Interviewer: The target is anaphase-promoting complex subunit 10, from Ecdysozoa: MSNLHRSTINVINTSRSSSSSSSLMKNNKNHQSTSTTMMHVDQLNSSDEDSTNNNNNGNNDLKRQKSVVREIGSQAVWSLSSCKPGFGVEQLRDNCKDTYWQSDGVQPHLVNIQFRRKTTVCEIKIFADYKLDESYTPNKISVRAGNHFHDLHEVALVELIEPCGWETIPLRDADDHPIRAFLIQIAVLGNHQNGRDTHIRQIKINSPVEDTVLSVKKLPQDFRTIRFWEHTCLR

The starting nanobody, numbered sequentially rather than by an antibody scheme, is: QLQLVESGGGLVQAGGSLRLSCTASGSYETMGWFRQGPGKEREFVAYIFATSGSTYYADSVKGRFTISRDNAKNTLYLQMNSLKSEDTAVYYCAAHATIGGRLYTVWGKGTRVTVSS

Modelled complex:
């Protein structure tokens, strides 16, 4: 049943939309979060990667066109709460699905993404694969955002049910606009099978581009490739 | 119970050094120092991850300040060298913890640092 049903994300977001609570709350955490807000999970492939929208047309749909996004993670400084040597930020950002970040510490496992200026972000994408990572596969993720360390607030709370590929987490403020922040924190609160340490194989941070699709058909962004200072959990 | 207590503030001449301490009575995922100068908003100074020990600094203090941690004493330090009058502020220790899935921030009461010329 799970193999063909690609990942299911249950988004628990208190900002404004409705949410769904059909998540698989594993055991072990008797104090696993109890407050659940249902939200309509936007499971649609919001962008590229799969690109199987055969059914085109619609003038209104064109206006709404697939939002064009720019991956901007290279504009930020990335840091991790922990990592095993050789399994850190570089692996999250190398565009290789065979490498991964592996935490080496206690939950929650954190990814901090710090921009030099207040930046508009409409979504993050996380590559996770339950069949490959089993108990290292995240199952509950809180995304927090703010201007500084002291004003981080949760902007999304999602549960991943046996993910198998890219999972898209929309980031919206109370007015249903993309968030604006200096700091985004991704917190892995738990894993499948009560696992302690986590694997994430890729993370992308997407910002919206102008509302004109035609104006963004440009070269791939690998010219300005991922450049982030590696604040590795070195030892 | 989650508590942070700062100490080490005082009066020091420009160019001097001072070390702040913050003793914690709990476990935190990230700890840091913030400061608030006269008539200004509270601003970030430095933080450190509890697990990895990785550190991050504001540009204005990079190279002059060093954040560190003594796990045995559950104490966070801020070594401040080459102090300038602009460093005059109340310095706050802060920490993040996630409990029951919920993020919250714990603040200390602050310790005053005055840099005189």

Designer: All structures and binding outcomes here are computer predictions, not measurements.

Interviewer: Does T30Y/T51S/H96K in the nanobody raise binding?

Designer: It doesn't; it lowers predicted binding, so the start remains our reference, the best design so far. The replacements add an aromatic ring, remove a methyl group and introduce a positive charge. Neither design has a reliable placement on the target, so contacts can't explain the difference.

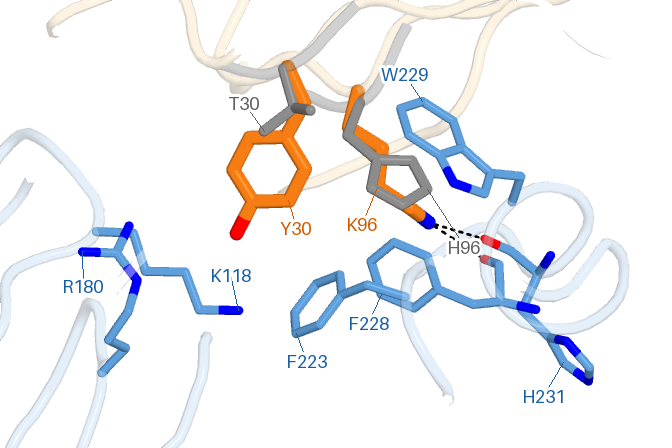
H96K and T30Y near target F223, F228 and W229, with the old binder overlaid on the new pose, old side chains gray, new ones orange and target residues blue. Each close-up shows one of several predicted models, with close polar atoms joined by dashes; the description keeps to bonds found in a majority of the models.

Interviewer: Following T30I, how does the binder compare with the reference?

Designer: It is predicted to bind worse. Isoleucine keeps threonine's branching but lacks its hydroxyl. The binding site stays uncertain, so I can't name a lost contact.

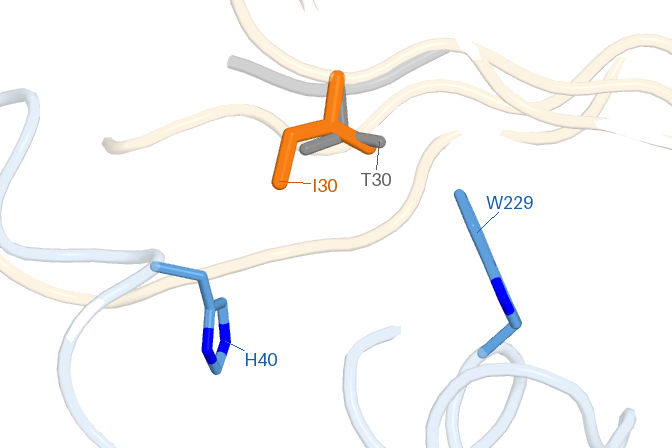
T30I near target H40 and W229, with the old binder overlaid on the new pose.

Interviewer: Summarise what E29Q/Y56F/G101Y means for binding.

Designer: Reduced binding, as modelled. A charge and a hydroxyl disappear, and a flexible glycine becomes bulky. With no trustworthy complex, the cause stays open.

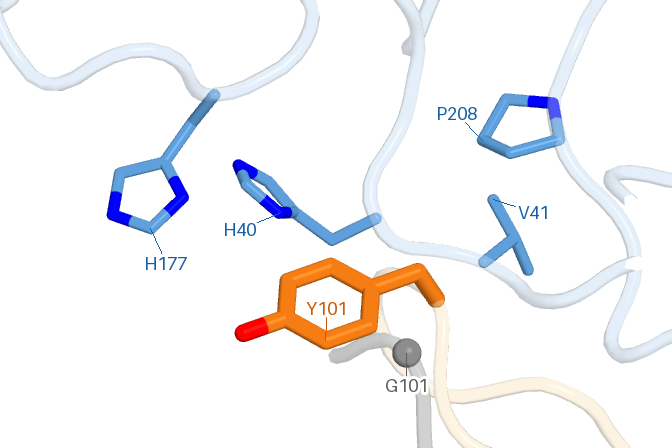
G101Y near target H40, V41 and H177, in the variant's pose.

Interviewer: Would T30N/S54N/A95G be a stronger or a weaker candidate?

Designer: Weaker, the prediction suggests. Two hydroxyl side chains become amides and position 95 loses its methyl group, but there are no dependable contacts to compare.

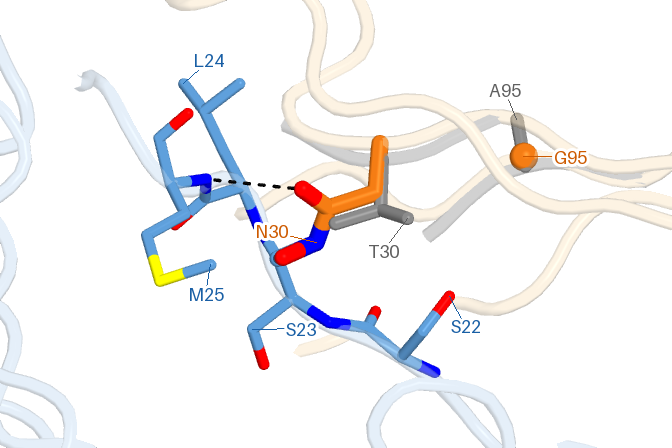
T30N and A95G near target S22, S23, L24 and M25, in the variant's pose.

Interviewer: Can T51E/Y56R/T98L out-bind the reference?

Designer: No, it is predicted to fall short. With two new charges and a leucine in place of a polar threonine, the nanobody still finds no clear site.

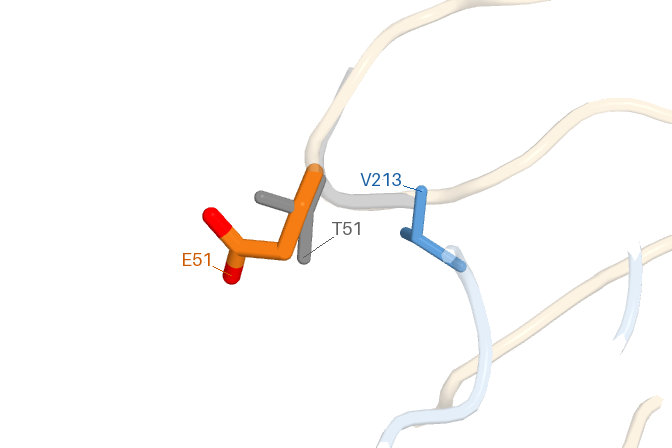
T51E near target V213, in the variant's pose.

Interviewer: Would F49Y bind more weakly or more strongly?

Designer: More weakly, by prediction. It adds only a hydroxyl to the ring, whose surroundings are too uncertain to suggest a reason.

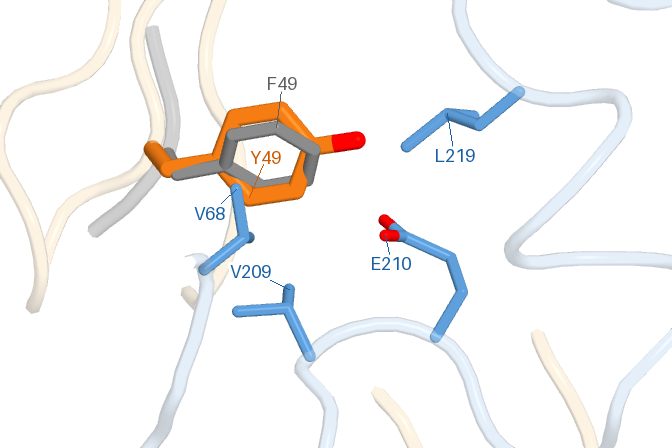
F49Y near target V68, V209 and E210, in the variant's pose.

Interviewer: Say whether T98A raises binding.

Designer: It doesn't; computed binding drops. Alanine gives up a side chain capable of hydrogen bonding, though neither model reliably identifies a partner for it.

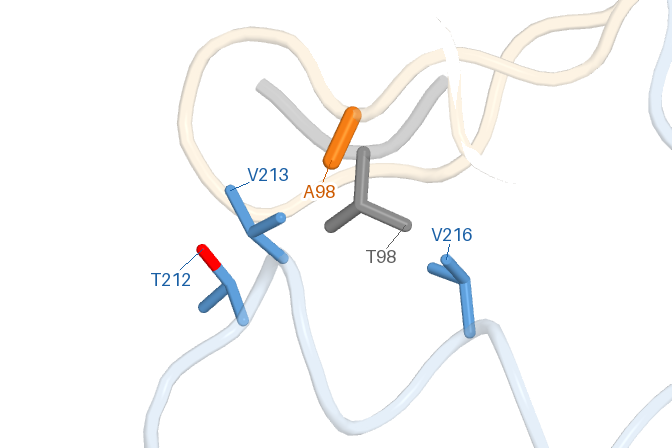
T98A near target T212, V213 and V216, in the variant's pose.

Interviewer: After T30V, how does the binder compare?

Designer: It is expected to bind worse, so the start is still the reference. Valine nearly matches threonine's shape, with a methyl for the hydroxyl. The docking remains unresolved and offers no explanation.

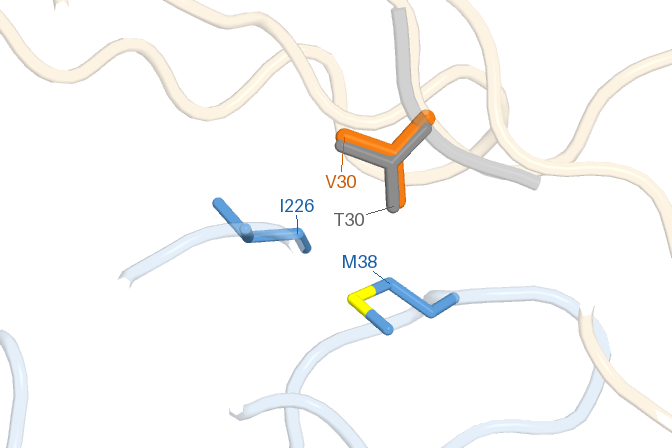
T30V near target M38 and I226, in the variant's pose.

Interviewer: What is the binding consequence of S52G?

Designer: Greatly enhanced predicted binding, and this variant becomes the reference. Where the placement was uncertain, there is now a well-defined complex, with the backbone of binder G52 hydrogen bonding to the backbone of target S81, in a strand. Glycine has no side chain and allows unusual backbone angles, so it may let the binder's loop lie closer to that strand.

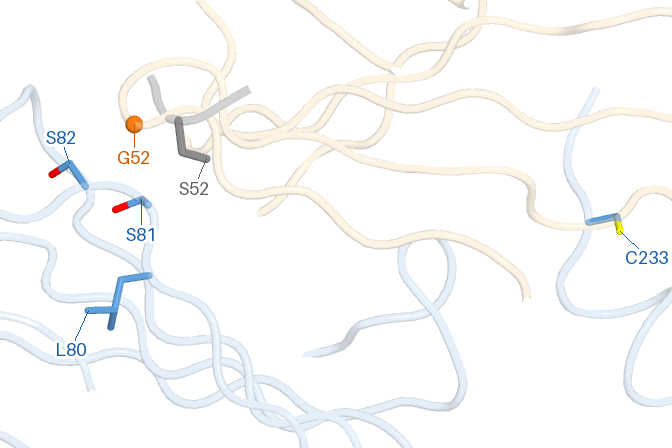
S52G with target L80, S81, S82 and C233.

Interviewer: On that background, would H96I be a stronger or a weaker candidate?

Designer: Much weaker, it seems from the prediction. In the reference, binder H96 hydrogen bonds to the backbone of target F149 and rests against F149 and L152, both loop residues. Isoleucine's side chain cannot make that bond and has a different shape, either of which may explain why the complex loses its definition.

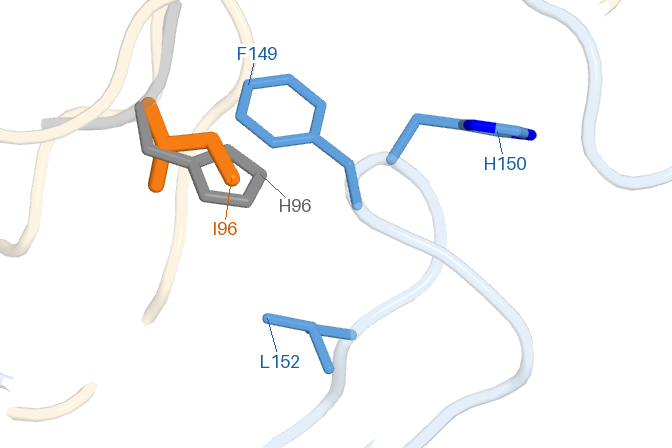
H96I overlaid on the reference pose, beside target F149, H150 and L152.

Interviewer: Can T30Q/Y47V/S54K out-bind the reference?

Designer: No, its modelled binding falls far short. In the reference, binder T30 and Y47 both lean on target F149, Y47 hydrogen bonds to target N112, and binder S54 bonds to the backbone of target L80. The variant has no credible placement. Valine lacks tyrosine's reach and hydroxyl, and the two longer side chains may crowd the site, but I can't separate their effects.

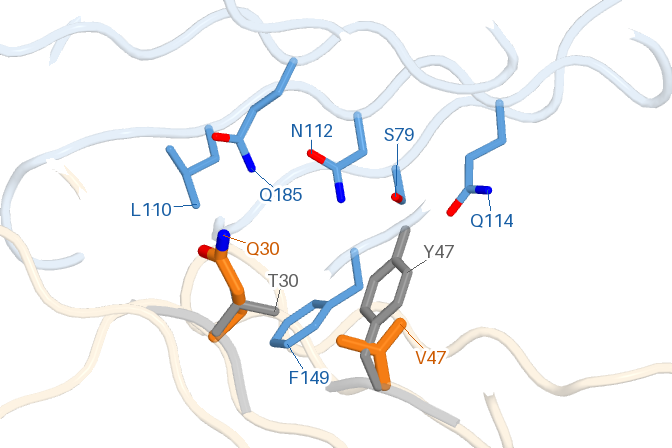
Y47V and T30Q overlaid on the reference pose, beside target L110, N112 and F149.

Interviewer: With G52 present, would T30I bind more weakly or more strongly?

Designer: Far more weakly, the model predicts. Binder T30 sits against target F149, and with isoleucine the whole arrangement becomes uncertain. A hydrophobic side chain would ordinarily suit a phenylalanine neighbour, so that contact doesn't explain the loss.

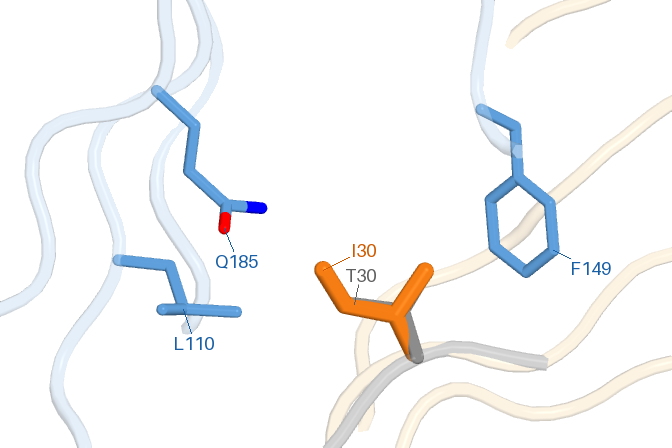
T30I overlaid on the reference pose, beside target L110, F149 and Q185.

Interviewer: Does T30Y/T51S/H96K raise binding when combined with G52?

Designer: It doesn't; it lowers predicted binding. Binder Y30 keeps the contact with target F149, bonds to its backbone and reaches target L110. Binder S51 stays against target G105 and adds a hydrogen bond to the backbone of V106. Binder K96 trades histidine's contacts with target F149 and L152 for packing and a backbone bond at H150.

The nanobody also shifts, parting its E29 from target L110 and its F34 from target F149, and breaking its Y47 bond to target N112. Those losses may outweigh the gains.

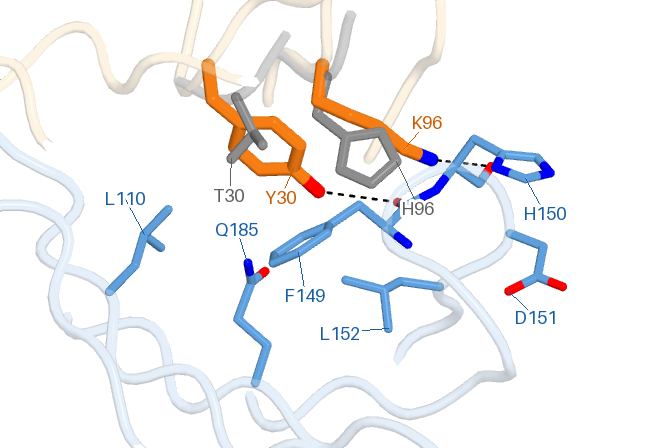
H96K and T30Y with target L110, F149, H150 and L152.

Interviewer: Following T30I/A95L/A97G, how does the binder compare?

Designer: It is predicted to bind better, and all three replacements join S52G in the reference. Locally, little changes: binder position 30 still lies against target F149, 95 still only grazes it, and 97 has no lasting contact.

The nanobody repositions, however. Its F34 gains target H148, its F44 gains target F149, and its D59 forms a salt bridge with target R116. It loses the salt bridge from E29 to target R144 and the packing of T51 on target G105. Since T30I alone fares badly, one or both companion replacements may reshape the binder to accommodate it.

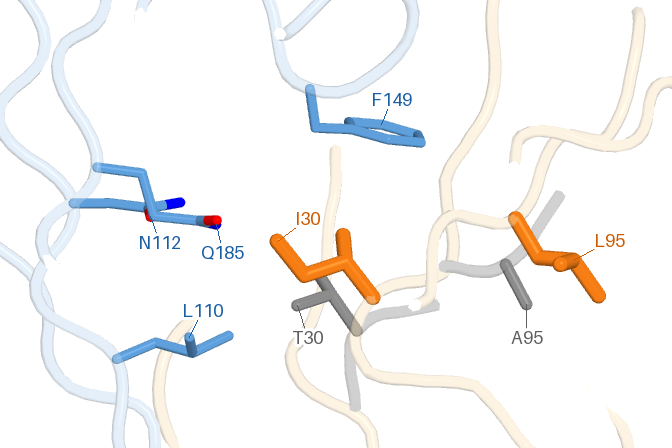
T30I and A95L with target L110, N112, F149 and Q185.

Interviewer: Summarise the effect of M31I on binding.

Designer: Enhanced binding, as computed, so it is carried into the reference. Both methionine and isoleucine merely brush target F149. The backbone bond from binder G52 to target S81 is regained, while binder T51 loses its bond to the S81 backbone. The effect may be indirect, with the stiffer, branched side chain adjusting the neighbouring loop.

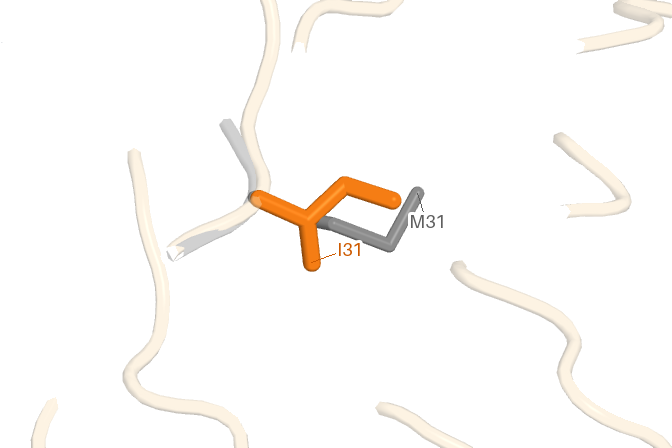
M31I, with no target residue close enough to be drawn.

Interviewer: Would Y47F/S54G/L103S be a stronger or a weaker candidate?

Designer: Much weaker, by prediction, with no reliable placement left. In the reference, binder Y47 hydrogen bonds to target S79 and N112 and presses against F149. Binder L103 lies against target R144, L152 and H153, while binder S54 only skims target L80. Losing the tyrosine hydroxyl or the leucine's nonpolar bulk could each be costly, but this variant isolates neither.

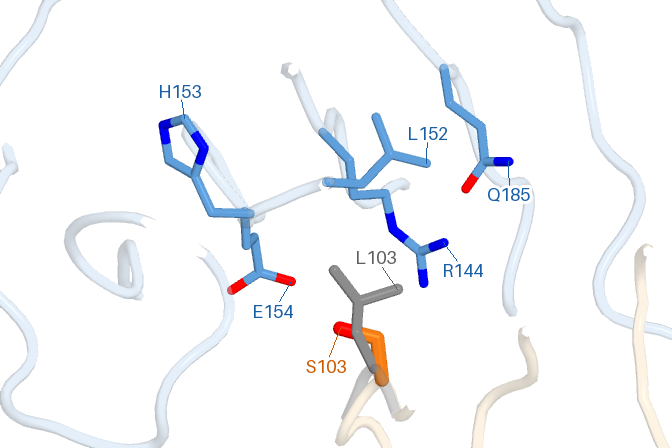
L103S overlaid on the reference pose, beside target R144, L152 and H153.

Interviewer: Which design ranks best overall?

Designer: The one carrying T30I/M31I/S52G/A95L/A97G, which has a confidently modelled interface and far better predicted binding than the start: QLQLVESGGGLVQAGGSLRLSCTASGSYEIIGWFRQGPGKEREFVAYIFATGGSTYYADSVKGRFTISRDNAKNTLYLQMNSLKSEDTAVYYCALHGTIGGRLYTVWGKGTRVTVSS

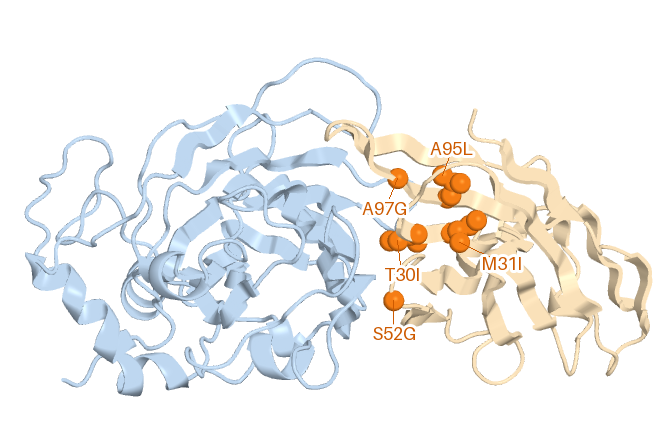
The whole final complex, with the target pale blue, the binder pale orange and side chains that differ from the start as orange spheres.

Interviewer: What does this target want from a binder?

Designer: The predictions favor aromatic and hydrophobic side chains around the target's H148, F149 and H150 loop. Binder I30, F34, F44, Y47, A94 and H96 surround F149, and binder T105 and W107 meet H150. On the target's strands, binder F49 covers S79 to S81, L110 and N112, and binder Y56 covers V77 and Q114. Binder L103 supplies bulk against target R144, L152 and H153.

They also favor glycine at binder position 52, the clearest single gain, with its backbone paired to target S81. Polar groups complete the interface: binder Y47 bonds to target S79 and N112, H96 to target Q185, T98 to target R144, and acidic D59 pairs with target R116. Isoleucine is preferred to methionine at 31 despite hardly meeting the target.

They argue against isoleucine at 96, and against the combinations that strip Y47 of its hydroxyl or shrink L103. Position 30 calls for caution: every variant replacing its threonine is predicted to bind worse, except when isoleucine arrives together with L95 and G97.